A binder for this site has to deal with two kinds of chemistry at once: hydrocarbon side chains that interact poorly with water, and charged groups and backbone amides that are costly to take out of it. The target is a DUF2922 domain-containing protein from Clostridium, and its site spreads these groups across helix, strand and loop. All structures and binding effects described here are computed predictions, not laboratory measurements.

Target sequence: MEKELYLVLSFKNAGGSITKITLKNIKEDVTEEEVQNLMEKIVTANIFVSKGGDLVSKVKGEIVEKTTESFEMS

Starting minibinder, 84 residues: SEEEERAELARLVRKARTYREALLVLNQIFKMRGMTRRRALRIIAEVRGKLSPEDRRKFDRTVRKIMVSFRMLQRLLRPVPGAQ

The two are predicted to dock like this:
């Protein structure tokens, strides 16, 4: 059984839509505090280009676990 | 994939001529695991050299902001085995 962890960061943009930024291959020990701090830096620095305009607020951060089970066919 | 990420970065660096295009390079660098500070600064310097004096000043301010967060982000990502 193989596990992969993703971090999905959702922000509201100036146009009123949601912009998502996905970070792959995150460590298993990433905490809510670390996610909150990262998202705050992203919004305050306003360094990401978004189709809907600048990012204006944090909406949520999600740690997503993807599990793959493989069957050998021999 | 990492190959796709590297190809996209190379494309963005090649095309960058304005402040907004330079931001796209920073955004890509910020998301790539295994990106060292030294390598990031080399790429940033290459892009910086393509900008007008006005855009260069804007870019330098933004680089300072993102580099404060660079190590925080890289610490959240798993290292790329043997790829340094």
């Amino acid at each position: 059984m193989e596990k992969e962890l993703y971090l999905v960061l959702s922000f509201k943009n100036a146009g009123g839509s949601i912009t998502k930024i996905t970070l792959k291959n995150i460590k298993e020990d990433v905490t809510e505090e670390e996610v909150q701090n990262l998202m705050e830096k992203i919004v305050t620095a306003n360094i990401f280009v978004s189709k809907g305009g600048d990012l204006v607020s944090k909406v949520k951060g999600e740690i997503v676990e993807k599990t793959t089970e493989s069957f050998e066919m021999s | 994939s990492e190959e796709e990420e590297r190809a996209e970065l190379a494309r963005l660096v090649r095309k960058a001529r304005t402040y907004r295009e330079a931001l796209l390079v920073l955004n890509q660098i910020f998301k790539m695991r295994g990106m060292t500070r030294r390598r990031a600064l080399r790429i940033i310097a290459e892009v910086r050299g393509k900008l007008s004096p006005e855009d260069r000043r804007k870019f330098d301010r933004t680089v300072r902001k993102i580099m404060v967060s660079f190590r925080m982000l890289q610490r959240l990502l798993r290292p790329v085995p043997g790829a340094q």

The starting binder meets the target mainly through its second and fourth helices and the loop after the fourth. Target residues are always identified as such below, and all others belong to the binder. Each variant is made from, and compared with, the incumbent, meaning the best design so far.

V68E, in the fourth helix, scores below the starting design. The valine has no consistent contact with the target, and the glutamate variant cannot be placed with confidence, so the contacts do not explain the loss. V68 stays.

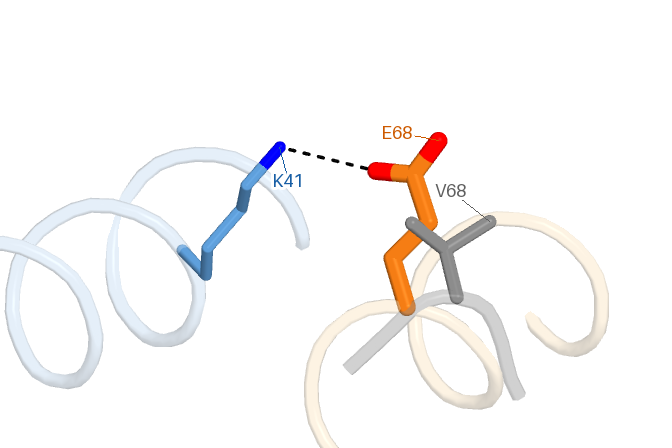
V68E is shown with target K41, with the old side chain in gray, the new one in orange and the target in blue. Throughout, dashed lines are the polar contacts of just the one model drawn; a bond that most other predictions lack is treated as absent in the text.

With R78Y, in the loop after the fourth helix, predicted binding is weaker. The arginine pairs its backbone with that of target N25, rests against target N25 and K27, hydrogen-bonds to the backbone of target I26 and forms a salt bridge with target E28. The tyrosine's position is uncertain, but a neutral ring probably cannot replace a flexible, positively charged hydrogen-bond donor here. R78 is kept.

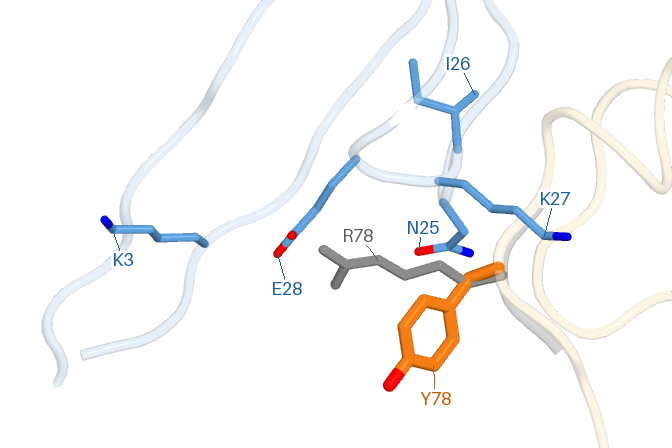
R78Y is shown with target N25, I26, K27 and E28.

S69L, in the fourth helix, is predicted to improve binding. Serine only grazes target K41, whereas leucine settles against target K41, I42 and I47. The likely benefit is that a larger, nonpolar side chain covers the isoleucines and the hydrocarbon stem of the lysine. Elsewhere, R75 gains a salt bridge with target E34, while K31 leaves target L23 and R33 loses its packing against target N25. This variant becomes the incumbent.

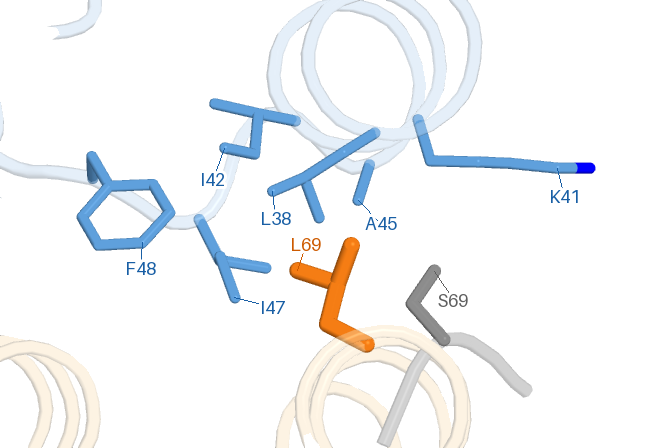
S69L is shown among target L38, K41, I42, A45, I47 and F48.

L24V, in the second helix, leaves the score about where it was. Leucine lies against target V49, and the shorter valine hardly reaches it. The design seems to tolerate loosening this contact, but gains nothing from it, and L24 remains.

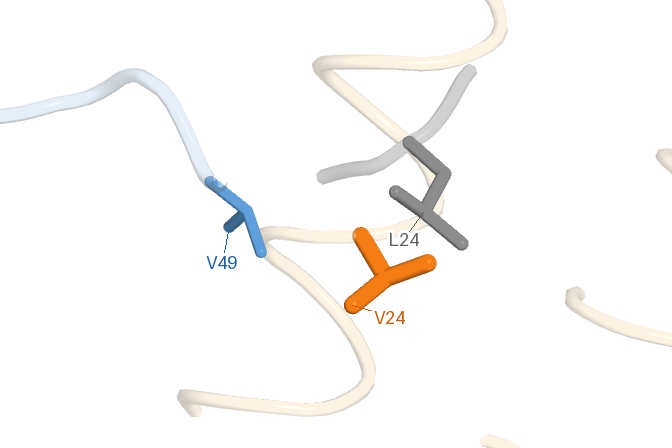
L24V is shown beside target V49.

L69K is expected to reduce affinity sharply. It replaces the leucine that sits against target K41, I42 and I47, and no reliable pose emerges for the variant. A plausible reading is that lysine's charged tip is poorly accommodated beside isoleucines and another lysine. The incumbent keeps L69.

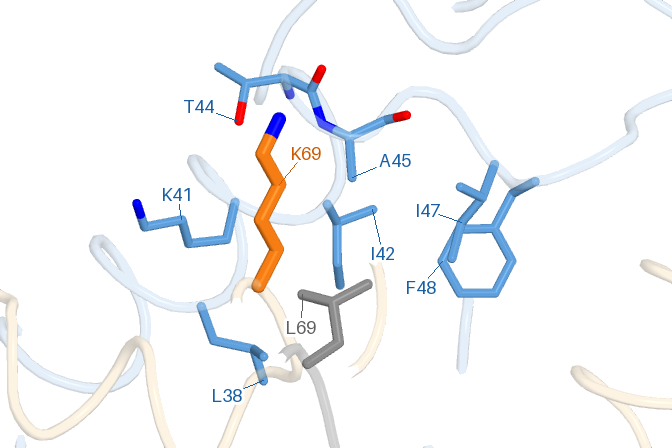
L69K is laid onto the earlier design's pose, near target K41, I42, T44 and I47.

L69D is far inferior by the score. The same leucine contacts are at stake, and again the new arrangement is uncertain. If repulsion from target K41 were the whole difficulty with lysine, a negative charge might have helped. Since both charges fare badly, the better inference is that this patch favors a nonpolar partner, and leucine stays.

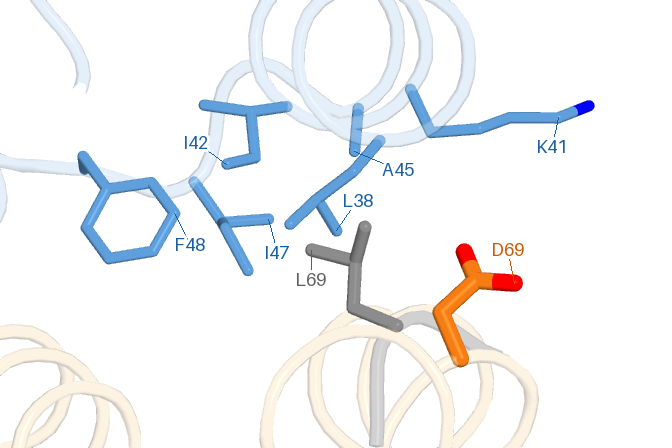
L69D is laid onto the earlier design's pose, near target K41, I42, I47 and F48.

L76M, at the end of the fourth helix, makes predicted binding much stronger. Methionine preserves leucine's backbone hydrogen bond with target K27 and its contacts with target V30, E34 and L38, and it also reaches target V35. Its longer, unbranched side chain may thread further into this surface. Other contacts shift too and may contribute: binder L23 meets target I47, F30 meets target L23 and L69 meets target F48, while R75 loses its salt bridge with target E34. The new incumbent carries S69L and L76M.

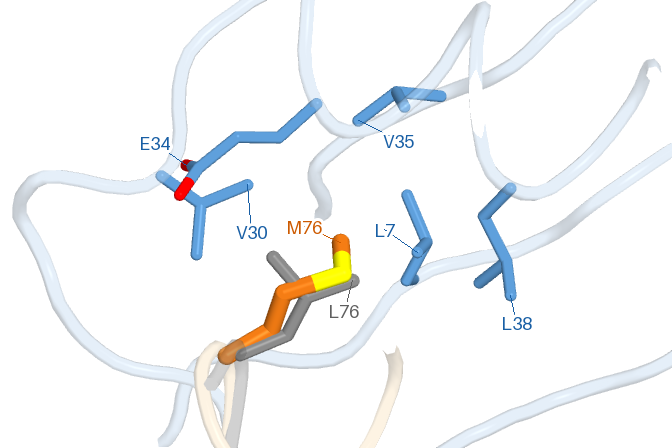
L76M is shown with target L7, V30, E34, V35 and L38.

L77H, in the adjoining loop, is predicted to impair binding. Leucine leans on target I26, whereas histidine only brushes target K24, N25 and K27. The cost probably comes from giving up a settled contact without a firm replacement. The change is dropped.

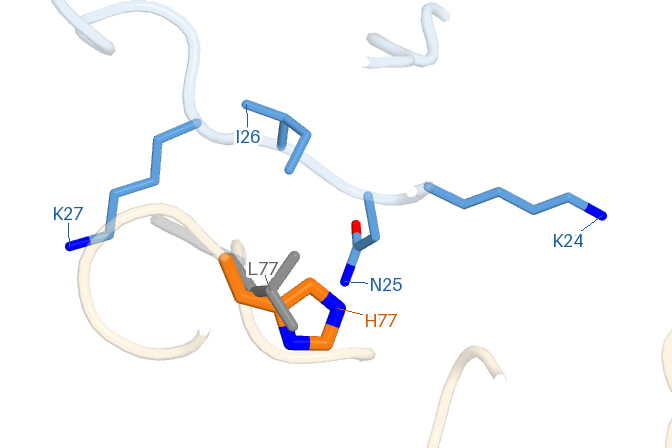
L77H is shown with target K24, N25, I26 and K27.

N27L, in the second helix, scores far below the incumbent. Asparagine hydrogen-bonds to the backbone of target I47 and V49 while touching target F48. Leucine is similar in size and still touches that ring, but its side chain cannot form hydrogen bonds. Binder L23 also loses target I47 and V49, and L24 loses target V49, although L73 gains target L38. N27 stays, and appears to anchor its helix: even a loop of hydrophobic residues has a polar backbone to satisfy.

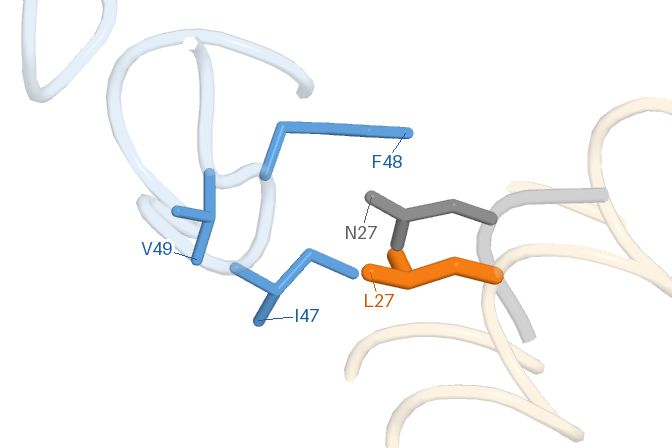
N27L is shown with target I47, F48 and V49.

V68Y makes no appreciable difference to predicted binding. In the incumbent, valine now touches target K41, and tyrosine does the same. The larger ring finds no additional partner, which may be why it adds nothing. V68 is retained.

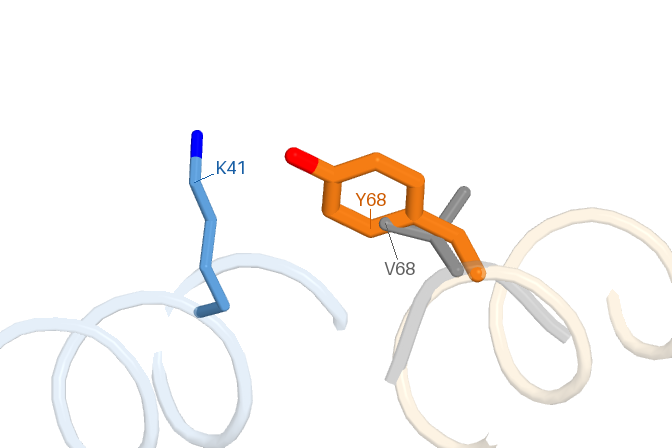
V68Y is shown beside target K41.

M76Y is expected to reduce affinity greatly. Tyrosine keeps the backbone bond with target K27 and the contacts with target V30, E34 and L38, but misses target V35. L69 also parts from target F48 and R78 loses its backbone hydrogen bond to target N25, while L73 gains target L38. A rigid, polar-tipped ring probably cannot follow methionine's path and may disturb the neighboring loop. M76 stays.

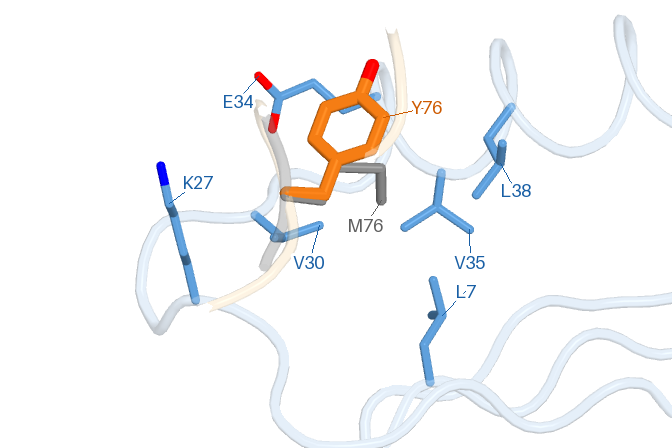
M76Y is shown with target K27, V30, E34, V35 and L38.

With N27D, predicted binding is much weaker. Aspartate has nearly the shape of asparagine, yet it holds none of the contacts with target I47, F48 and V49. Binder L23 and L24 again lose their hold on that loop. Further away, L73 meets target L38, and R75 forms a salt bridge with target D29 but approaches the like charge of target K27. Neither aspartate nor leucine has the side-chain NH2 group of asparagine, which suggests that donating hydrogen bonds is what matters. N27 is kept.

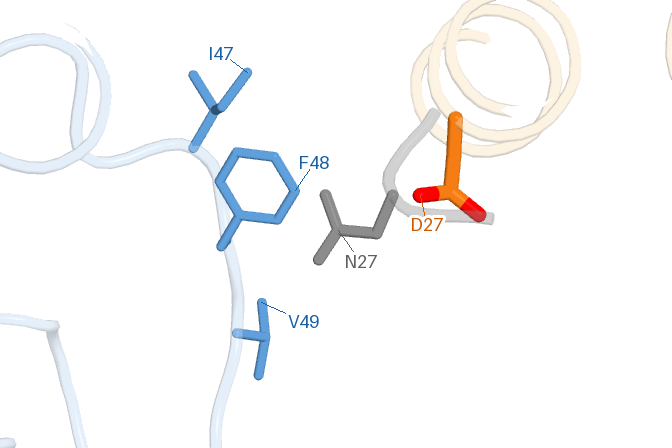
N27D is shown with target I47, F48 and V49.

L23W, in the binder's second helix, is far inferior by the score. Tryptophan touches target I47 and V49 just as leucine does, but its neighbors rearrange. N27 loses its hydrogen bond to target V49, L24 leaves that same residue, and F30 trades target L23 for target I47. New contacts from L73 to target L38 and from R75 to target E34 evidently do not compensate. The bulky indole may push the helix out of position, and the leucine is retained.

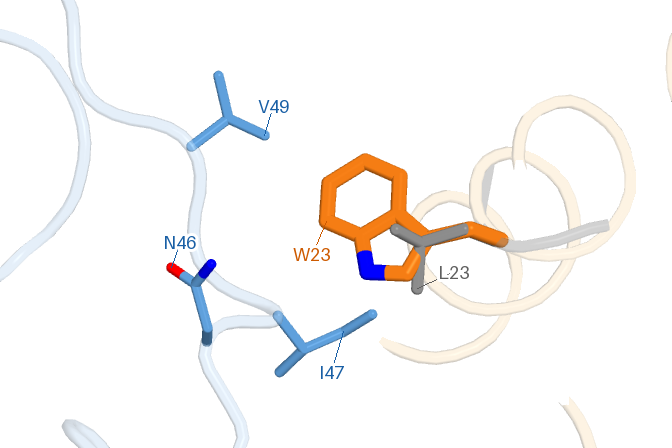
L23W is shown with target N46, I47 and V49, with the old binder laid onto the new pose.

I66F, in the fourth helix, is expected to enhance affinity. Both side chains lie against target I47, and the only other difference is that L69 loses contact with target F48. The phenyl ring may cover the target's isoleucine more fully, but the contacts alone do not account for the gain. I66F joins S69L and L76M in the incumbent.

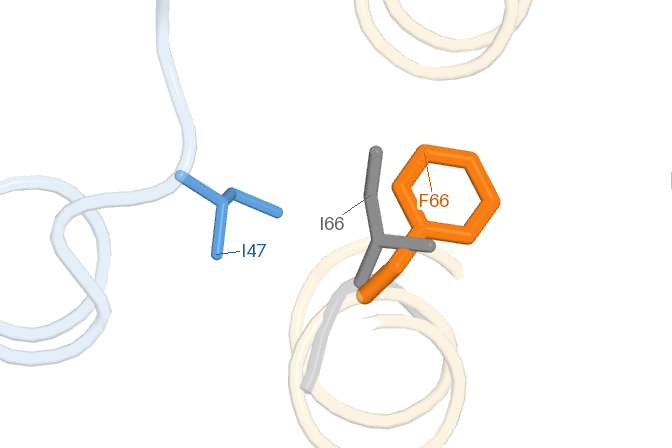
I66F is shown beside target I47.

K31F, in the second helix, scores below this incumbent. Lysine touches target I21, while phenylalanine spreads over target I21, L23 and F48. L69 regains target F48, but F30 loses target I42. The new ring might compete with its neighbor for space, though the cause is unclear. Touching more of the target does not guarantee a better prediction, and K31 remains.

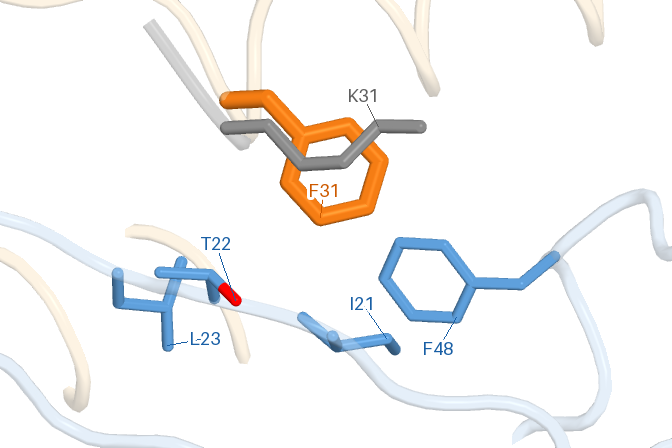
K31F is shown with target I21, T22, L23 and F48.

L77R scores about level with the incumbent. Arginine gives up leucine's contact with target I26, but hydrogen-bonds to the backbone of target K24 and lies along target N25. Unlike histidine, it seems to get a fair exchange for what it loses, so this position need not be hydrophobic. The change is not carried forward.

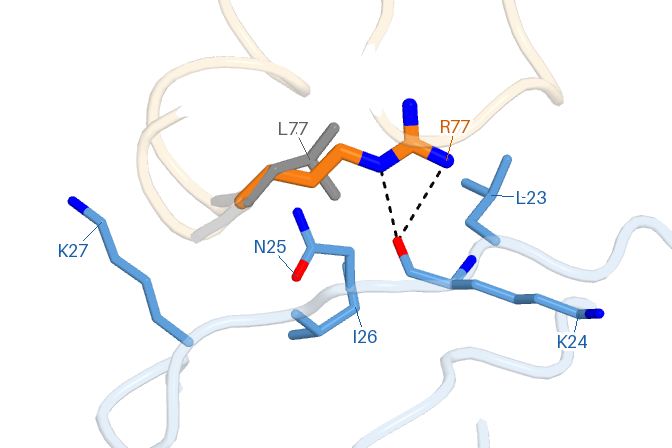
L77R is shown with target L23, K24, N25, I26 and K27.

With R33P, in the loop after the second helix, predicted binding is essentially unchanged. Arginine makes only glancing contact with target N25, and proline rests against target K24. That such different residues score alike suggests that little depends on this side chain. R33 stays.

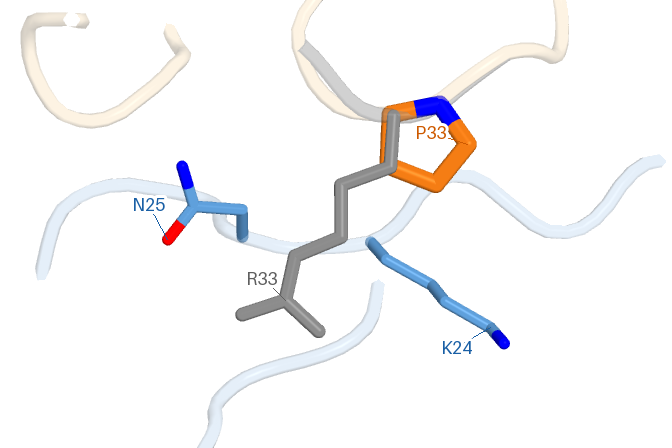
R33P is shown with target K24 and N25.

The best design overall combines I66F, S69L and L76M. It scores far above the starting design, and its interface is predicted with confidence.

Final sequence: SEEEERAELARLVRKARTYREALLVLNQIFKMRGMTRRRALRIIAEVRGKLSPEDRRKFDRTVRKFMVLFRMLQRMLRPVPGAQ

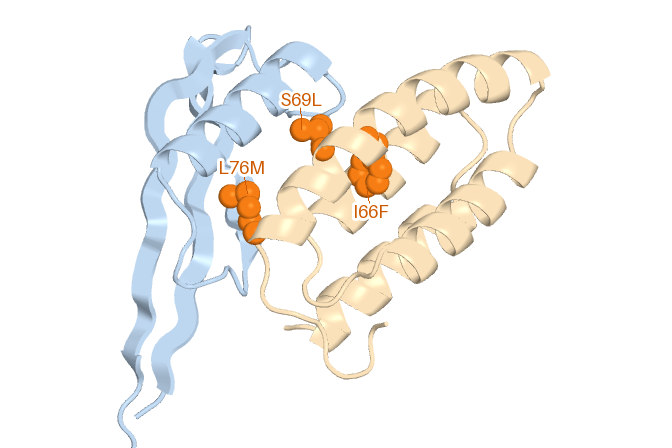
The final complex is shown with the target in pale blue, the binder in pale orange and the side chains from I66F, S69L and L76M as orange spheres.

The predictions favor a binder that presents well-fitted nonpolar side chains along its fourth helix. They prefer phenylalanine at 66 against target I47, leucine at 69 against target K41, I42 and I47, and flexible methionine at 76 among target V30, E34, V35 and L38. They also favor polar anchors on either side of this packing: asparagine at 27, hydrogen-bonded to the backbone of target I47 and V49, and arginine at 78, in a stretch whose backbone pairs with target N25 and K27.

The changes to avoid, by the same predictions, are a charge of either sign at 69, loss of the amide at 27, and oversized rings such as tryptophan at 23 or tyrosine at 76. Glutamate at 68, histidine at 77, tyrosine at 78 and phenylalanine at 31 carry smaller penalties, while valine at 24, proline at 33, tyrosine at 68 and arginine at 77 are tolerated without gain. Added hydrophobic bulk is expected to help only where it fits the surface and leaves the hydrogen bonds to the target's backbone intact.